Substitutions in a minibinder against an OmpR/PhoB-type domain

The target is an OmpR/PhoB-type domain-containing protein from Frankiaceae, and the sequence here may be just one domain of it. The binder is a 93-residue helical miniprotein.

Target sequence: MHLDRASWEARADGRRLDLTYLEFEVLDFLVRSPGRVHSRAVLLRDVWGNQGEGGPVPGERSVDVLITRLRNKIGPGRRHEIETVRRVGYRYRPAEAAAQR

Starting binder: MSLEELKRLYLSNGFLNSFYSRLVAEADFSEEEKRRLRRALAEAKREIRRAARRRLSAEEFRRAVVRILYYILGDNLPARLFKAIEERIRALQ

A model of the two together, with the target as the first chain:
């Protein structure tokens, strides 16, 4: 995965991904700390909540819906790199690191 | 600005139409992206109306409007358009 915040581009295997703003922000958040599990609450706080002090945020299911859309856009070759850790949250595991393990 | 004045402002068609018009003038939206923006603003209006029914201070309501616009537009529109979107949202503060 290659992300460029200056251009708002994300690429998987050279193919540009057509991401919404929040899809880009979640992917960027996960890939910055590979292997780290982030709870749905942390993702809501740090990604959805980043633009405002307090106020309403969507429910935790919004994270699940967004992750599903993100995986589908990434495609079958790399969708597994975004892992669900049951009852905890989500993490990014690059295929190269997963192959070494 | 009073709570009732903020409610009248942010639920008005004038506000939403101006928000739309300024945004599409400032960035290169395709016709599909314009349709997505109109749908997202309609959804945002519904959420702002729900927030207006809650017991909020004027400041809390203003923050709710900003937050609603941020996450609804951010979840429906391409990342490449977000600089223009974010600038328009910040202008509300």

The site includes the target's helical residues Y21 to F24, W48 and R69, the strand residue W8, a loop stretch from D18 to T20, and a glycine-rich loop from Q51 to P58. The starting binder meets it with helices 4 and 5 and the turn between them. All structures and binding effects described here come from prediction, and none has been measured.

Each candidate is built on the reference, the best design so far, and compared with it. Substitutions always refer to the binder.

1. With G74A, the predicted affinity of the binder for the target rises. Glycine 74, in helix 4, makes backbone hydrogen bonds with target Y21 and L22. Alanine keeps them and rests its methyl group against L22, while binder R36 gains a salt bridge to target D18. The likely benefit is added nonpolar contact and a steadier helix, at little cost in space. This candidate becomes the reference.

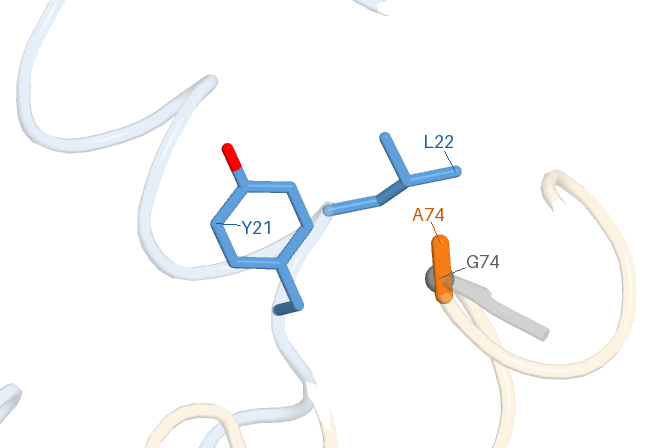
G74A beside target Y21 and L22, with the old side chain gray, the new one orange and target residues blue. Each close-up shows one of several predicted models, with close polar atoms joined by dashes; the text follows the consensus of the predictions, so the two can differ.

2. Applied to the reference, R67L + D75W is predicted to be binding-neutral. Both sit in helix 4. Leucine gives up the arginine's hydrogen bonds to the target backbone at G54, G55 and P56. Tryptophan gives up the aspartate's salt bridge to target R69, but escapes the like charge of E23 and spreads over L22, S62, V65, L66 and R69. Gains and losses may cancel, though the pair cannot show that. Neither is kept.

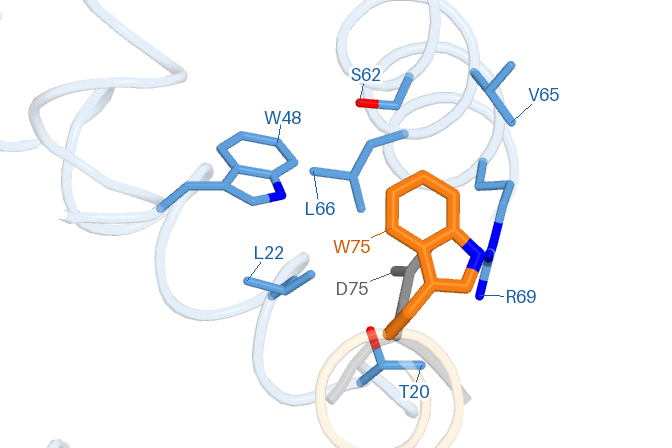
D75W with target T20, L22, W48, S62, V65, L66 and R69.

3. Within the binder, L11G does not alter the predicted affinity. Position 11 lies in helix 1 and has no lasting contact with the target as either residue. Glycine can destabilize a helix, so this result should not be read as a verdict on folding. The reference stands.

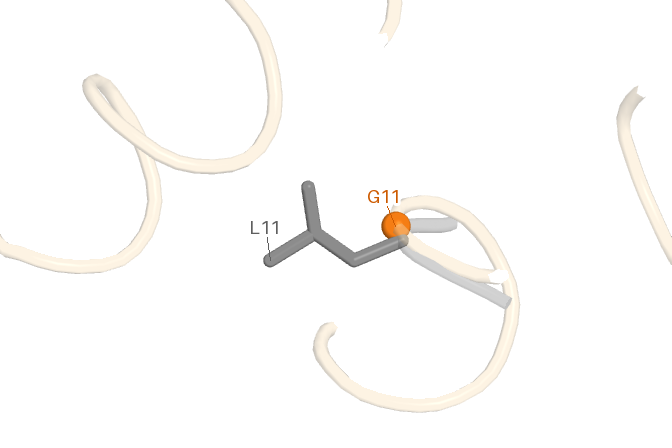
L11G, with no target residue near enough to draw.

4. For Y70H against the reference, the computed outcome is flat. The tyrosine, in helix 4, lies against target Q51 and hydrogen-bonds to it, whereas histidine finds no steady partner. That contact therefore seems dispensable, although histidine offers no reason to switch.

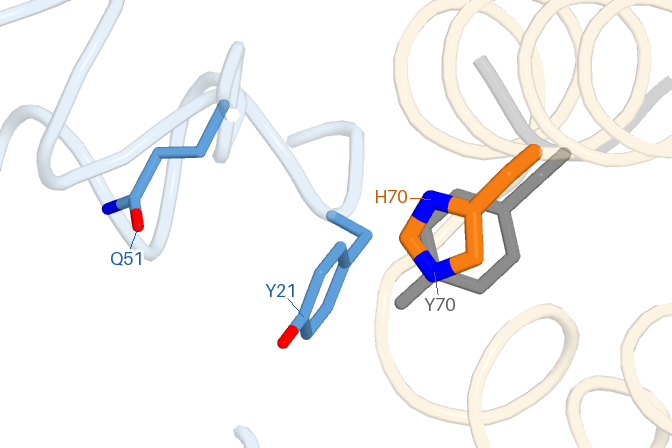
Y70H near target Y21 and Q51.

5. With A74E + L77M in place, the binder is predicted to underperform the reference by a wide margin. Both positions keep their backbone hydrogen bonds, 74 to target Y21 and L22, and 77, in the turn, to Y21. Glutamate now presses against Y21 as well as L22, and binder Y70 leaves target Q51. A charge beside these largely nonpolar side chains is a plausible cost, but methionine may share the blame.

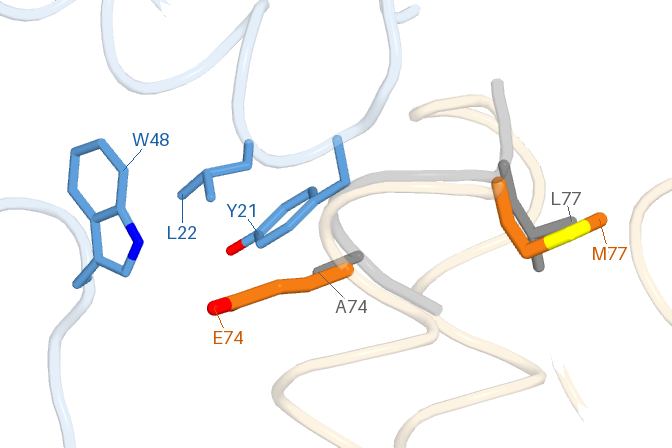
A74E + L77M with target Y21, L22 and W48.

6. The A74Y variant is modelled to engage the target far less strongly than the reference does. Tyrosine retains alanine's backbone bonds and adds contact with target Y21, yet the hydrogen bonds from binder Y70, Y71 and D75 to target Q51, W48 and T20 disappear. Where backbones approach so closely, a large ring probably disturbs the surrounding fit.

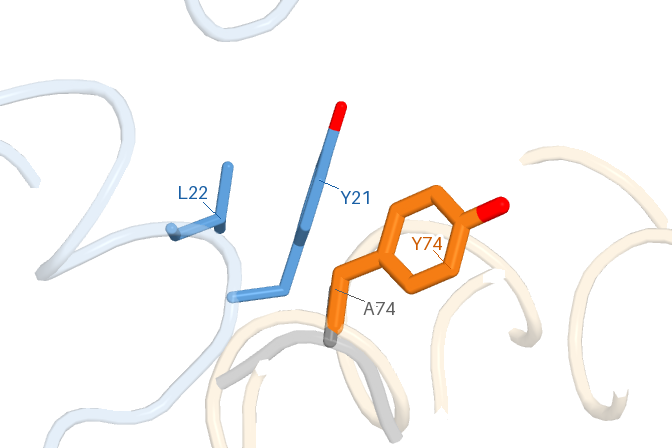
A74Y beside target Y21 and L22.

7. With N76S, the predicted affinity stays where it was. At this position near the end of helix 4, asparagine and serine both merely graze target T20. Exchanging small polar groups at the rim appears to matter little, and asparagine remains.

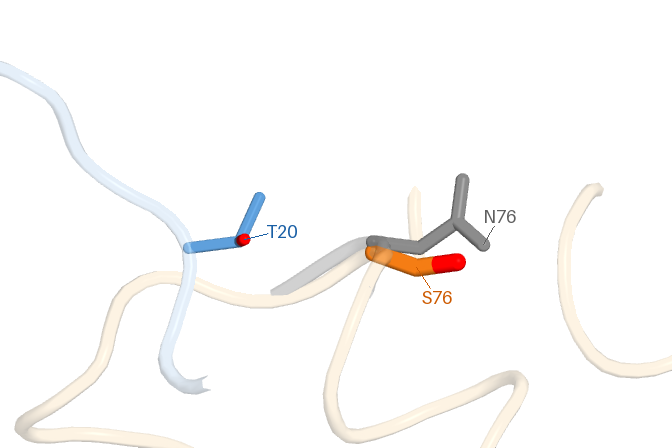
N76S beside target T20.

8. Applied to the reference, L77F + A79P is predicted to disfavor binding. Phenylalanine preserves the backbone bond from position 77 to target Y21. Alanine 79, in helix 5, nestles among target W8, Y21 and F24 and makes a backbone hydrogen bond with L19. Proline loses both F24 and that bond. Since proline has no amide hydrogen to donate, it is the natural suspect, but it is not tested alone.

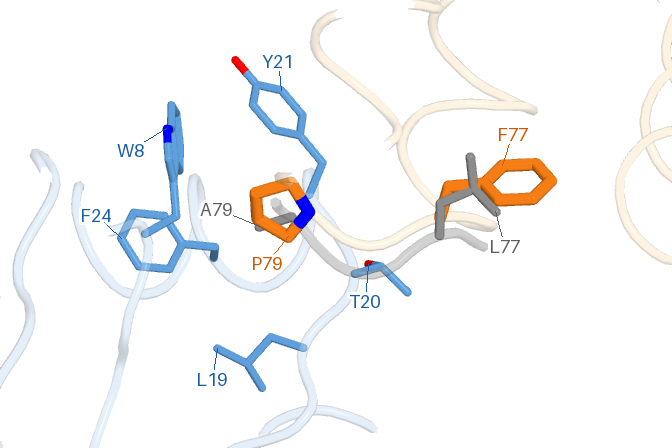
L77F + A79P with target W8, L19, T20, Y21 and F24.

9. Within the binder, A74L decreases the predicted affinity. Leucine touches target Y21 and L22 but loses alanine's backbone bond to Y21, and binder A79 loses its hold on target L19 and F24. Glutamate, tyrosine and leucine differ in chemistry but all outsize alanine, which suggests that space is the limit here.

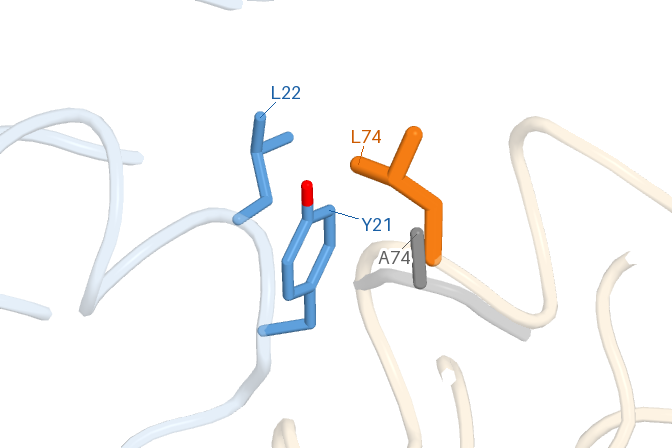
A74L beside target Y21 and L22.

10. For A79M against the reference, the computed outcome is strongly negative. Methionine reaches the same target aromatics as alanine, W8, Y21 and F24, but the backbone bond to L19 is gone, and binder A74 loses contact with target L22. The longer side chain probably holds the backbones apart. Proline lost the same bond, pointing to its value.

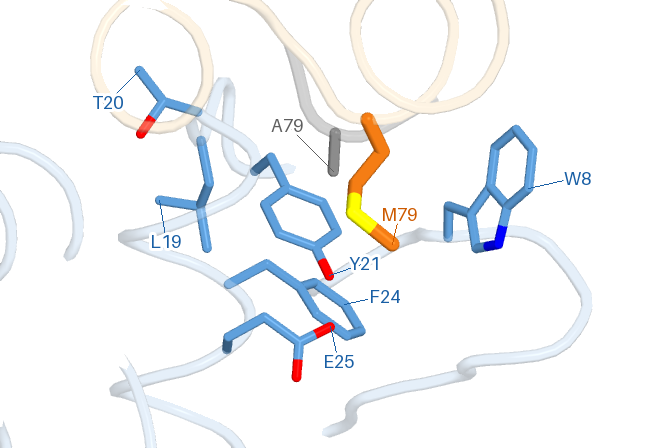
A79M with target W8, L19, T20, Y21, F24 and E25.

11. With R67N + Y70F in place, the binder is predicted to match the reference. Asparagine still touches target G55 and bonds to the P56 backbone, but drops arginine's bonds to G54 and G55. Phenylalanine stays against target Q51 without the hydroxyl needed to hydrogen-bond, and binder R90 gains a salt bridge to target E53. This loop seems to accept varied partners. The reference is unchanged.

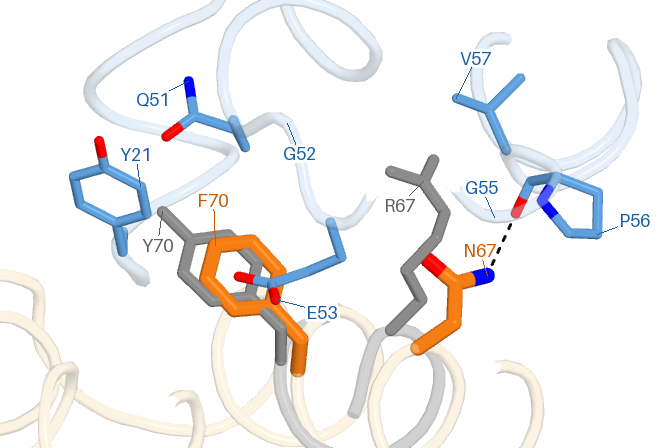
R67N + Y70F with target Y21, Q51, G52, E53, G55, P56 and V57.

12. The Y70F + F82W variant is modelled to engage the target less strongly than the reference does. This time phenylalanine 70 leaves target Q51 and only brushes Y21. Tryptophan 82, in helix 5, touches Y21 as phenylalanine did, but binder A79 loses that residue and binder K83 loses target W8. Because Y70F is tolerated in candidate 11, crowding by tryptophan is the likelier cause, though it is not isolated.

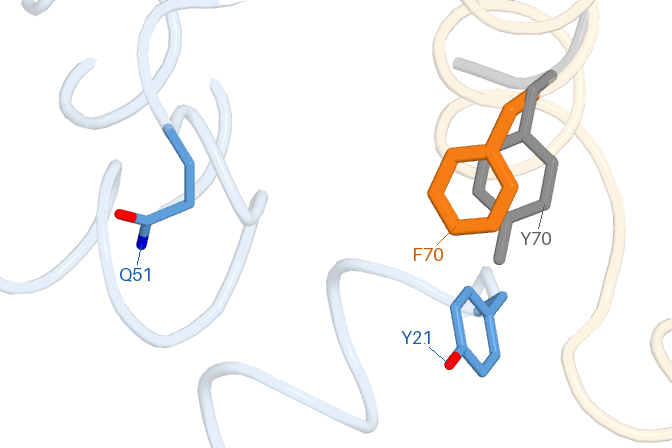
Y70F near target Y21 and Q51.

13. With Y71L + R88H, the predicted affinity rises. Tyrosine 71, in helix 4, lies against target W48 and Q51 and bonds to the W48 backbone. Leucine makes only light contact with target L22, W48, Q51, P56 and P58. Position 88, in helix 5, has no steady target contact before or after. A compact nonpolar group may suit this mostly nonpolar patch, but the contacts do not explain the gain or divide the credit. Both substitutions enter the new reference.

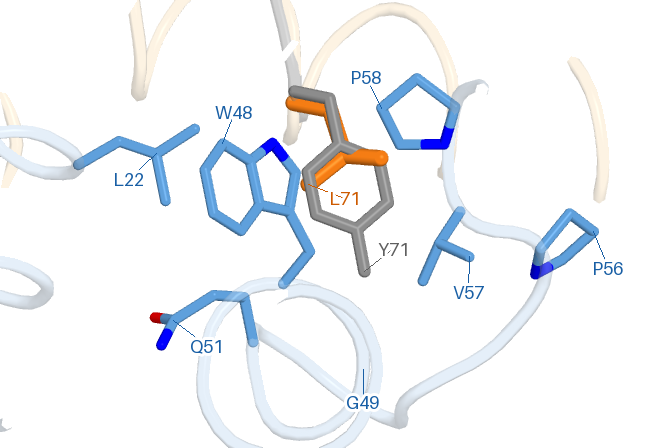
Y71L with target L22, W48, G49, Q51, P56, V57 and P58.

14. Applied to this reference, R80Y + F82L is predicted to disfavor binding. In helix 5, tyrosine loses arginine's faint contact with target S7 and W8, while leucine keeps phenylalanine's contact with Y21. Binder A79 again parts from target L19 and F24. Either substitution could be shifting the start of this helix.

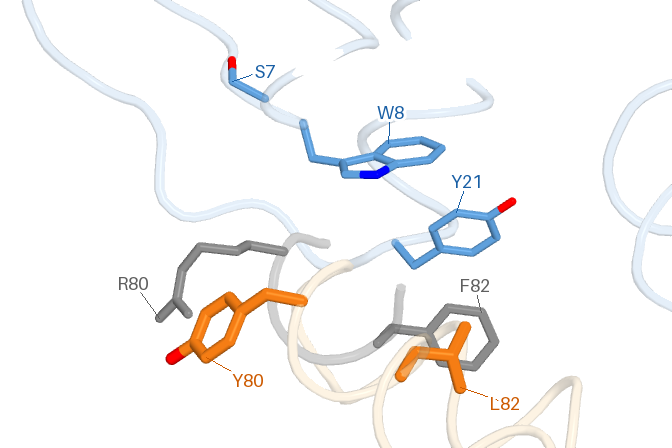
R80Y + F82L with target S7, W8 and Y21.

15. Within the binder, L77R sharply decreases the predicted affinity. Leucine's contact is a backbone bond to target Y21, and with arginine the complex cannot be modelled reliably, so there are no new contacts to read. The nonpolar side chain may support the turn that presents this backbone, a job for which a charged group is poorly suited.

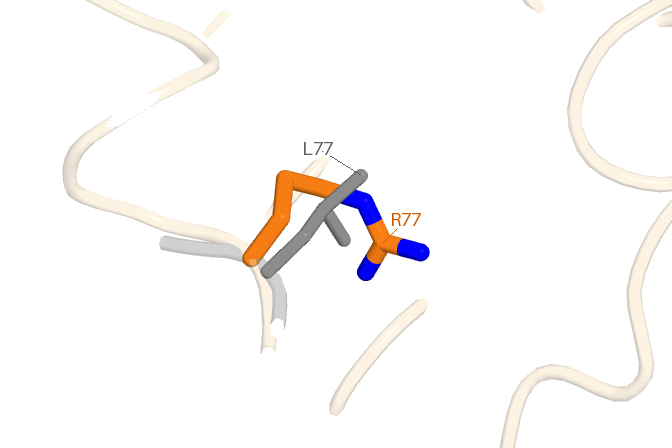
L77R, with no target residue near enough to draw.

16. For Q93L against the reference, the computed outcome is flat. The binder's last residue only skims target E53, whether glutamine or leucine. A chain end this loosely engaged probably contributes little, and glutamine stays.

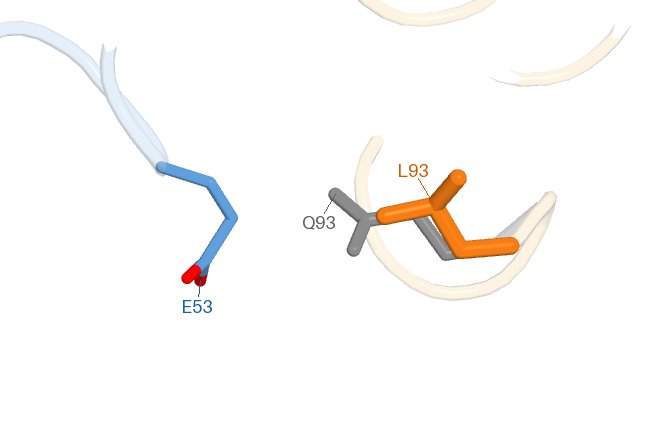
Q93L beside target E53.

17. With R90Q in place, the binder is predicted to match the reference. Neither residue holds a steady target contact from this spot in helix 5. Elsewhere, binder I68 and L71 settle against target P56 and P58 as binder R67 loses bonds to the same loop, apparently an even exchange. The substitution is not kept.

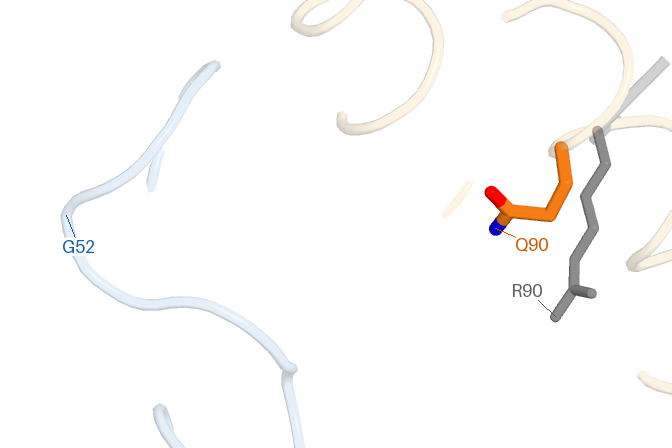
R90Q near target G52.

18. The R90D variant is modelled to engage the target about as strongly as the reference does. Aspartate also finds no lasting partner, and the contacts along the target's glycine-rich loop shuffle similarly. With positive, neutral and negative residues performing alike, charge at 90 seems unimportant. Arginine remains.

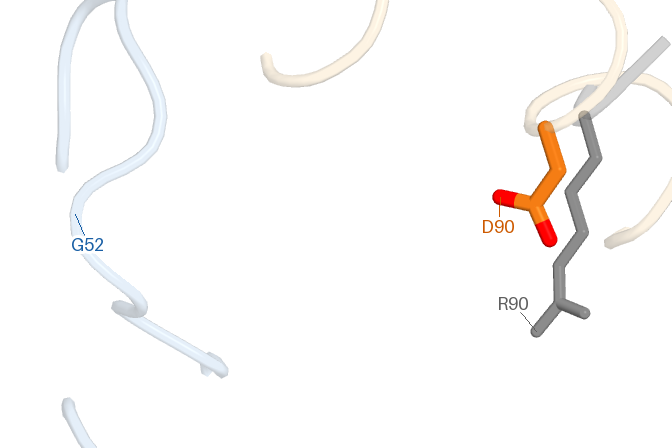
R90D near target G52.

19. With R80E, the predicted affinity falls steeply. Arginine only grazes target S7 and W8, yet glutamate leaves no trustworthy model of the complex. Such light contact does not explain the loss. Charge reversal near target D18 or a disturbance within the binder could contribute, but both are conjecture. The reference stands.

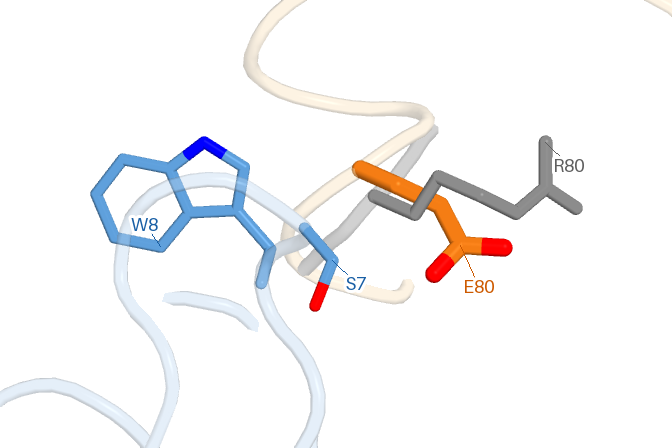
R80E laid onto the earlier design's pose, with target S7 and W8.

The best design is candidate 13, carrying Y71L + G74A + R88H. It is predicted to bind far better than the starting binder, and its interface is modelled with confidence.

Final binder: MSLEELKRLYLSNGFLNSFYSRLVAEADFSEEEKRRLRRALAEAKREIRRAARRRLSAEEFRRAVVRILYLILADNLPARLFKAIEEHIRALQ

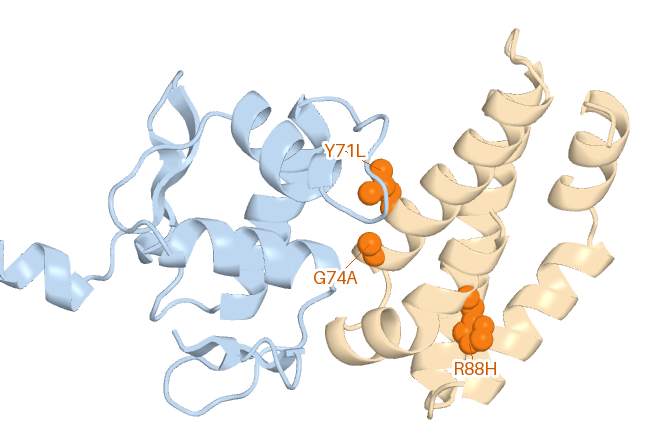
The final complex, with the target pale blue, the binder pale orange and side chains that differ from the start as orange spheres.

The predictions favor a binder that lays its backbone close to target L19, Y21 and L22, hydrogen-bonding through positions 79, 77 and 74. Alanine is preferred at both 74 and 79, one methyl against target L22 and the other among W8, Y21 and F24. Leucine at 77 and phenylalanine at 82, both beside target Y21, are worth retaining, although the evidence for 82 comes only from paired substitutions. Arginine at 80 is also favored despite its slight contact, and leucine at 71 is supported in company with histidine at 88.

Binder positions 67 and 70, facing the target's glycine-rich loop, appear more permissive, as does 75, beside target L22 and R69, though 67 and 75 were varied only in pairs. The substitutions tried at 11, 76, 90 and 93 make little predicted difference. What the predictions warn against is bulk at 74 or 79, proline at 79 (tested only in a pair), arginine at 77 and glutamate at 80.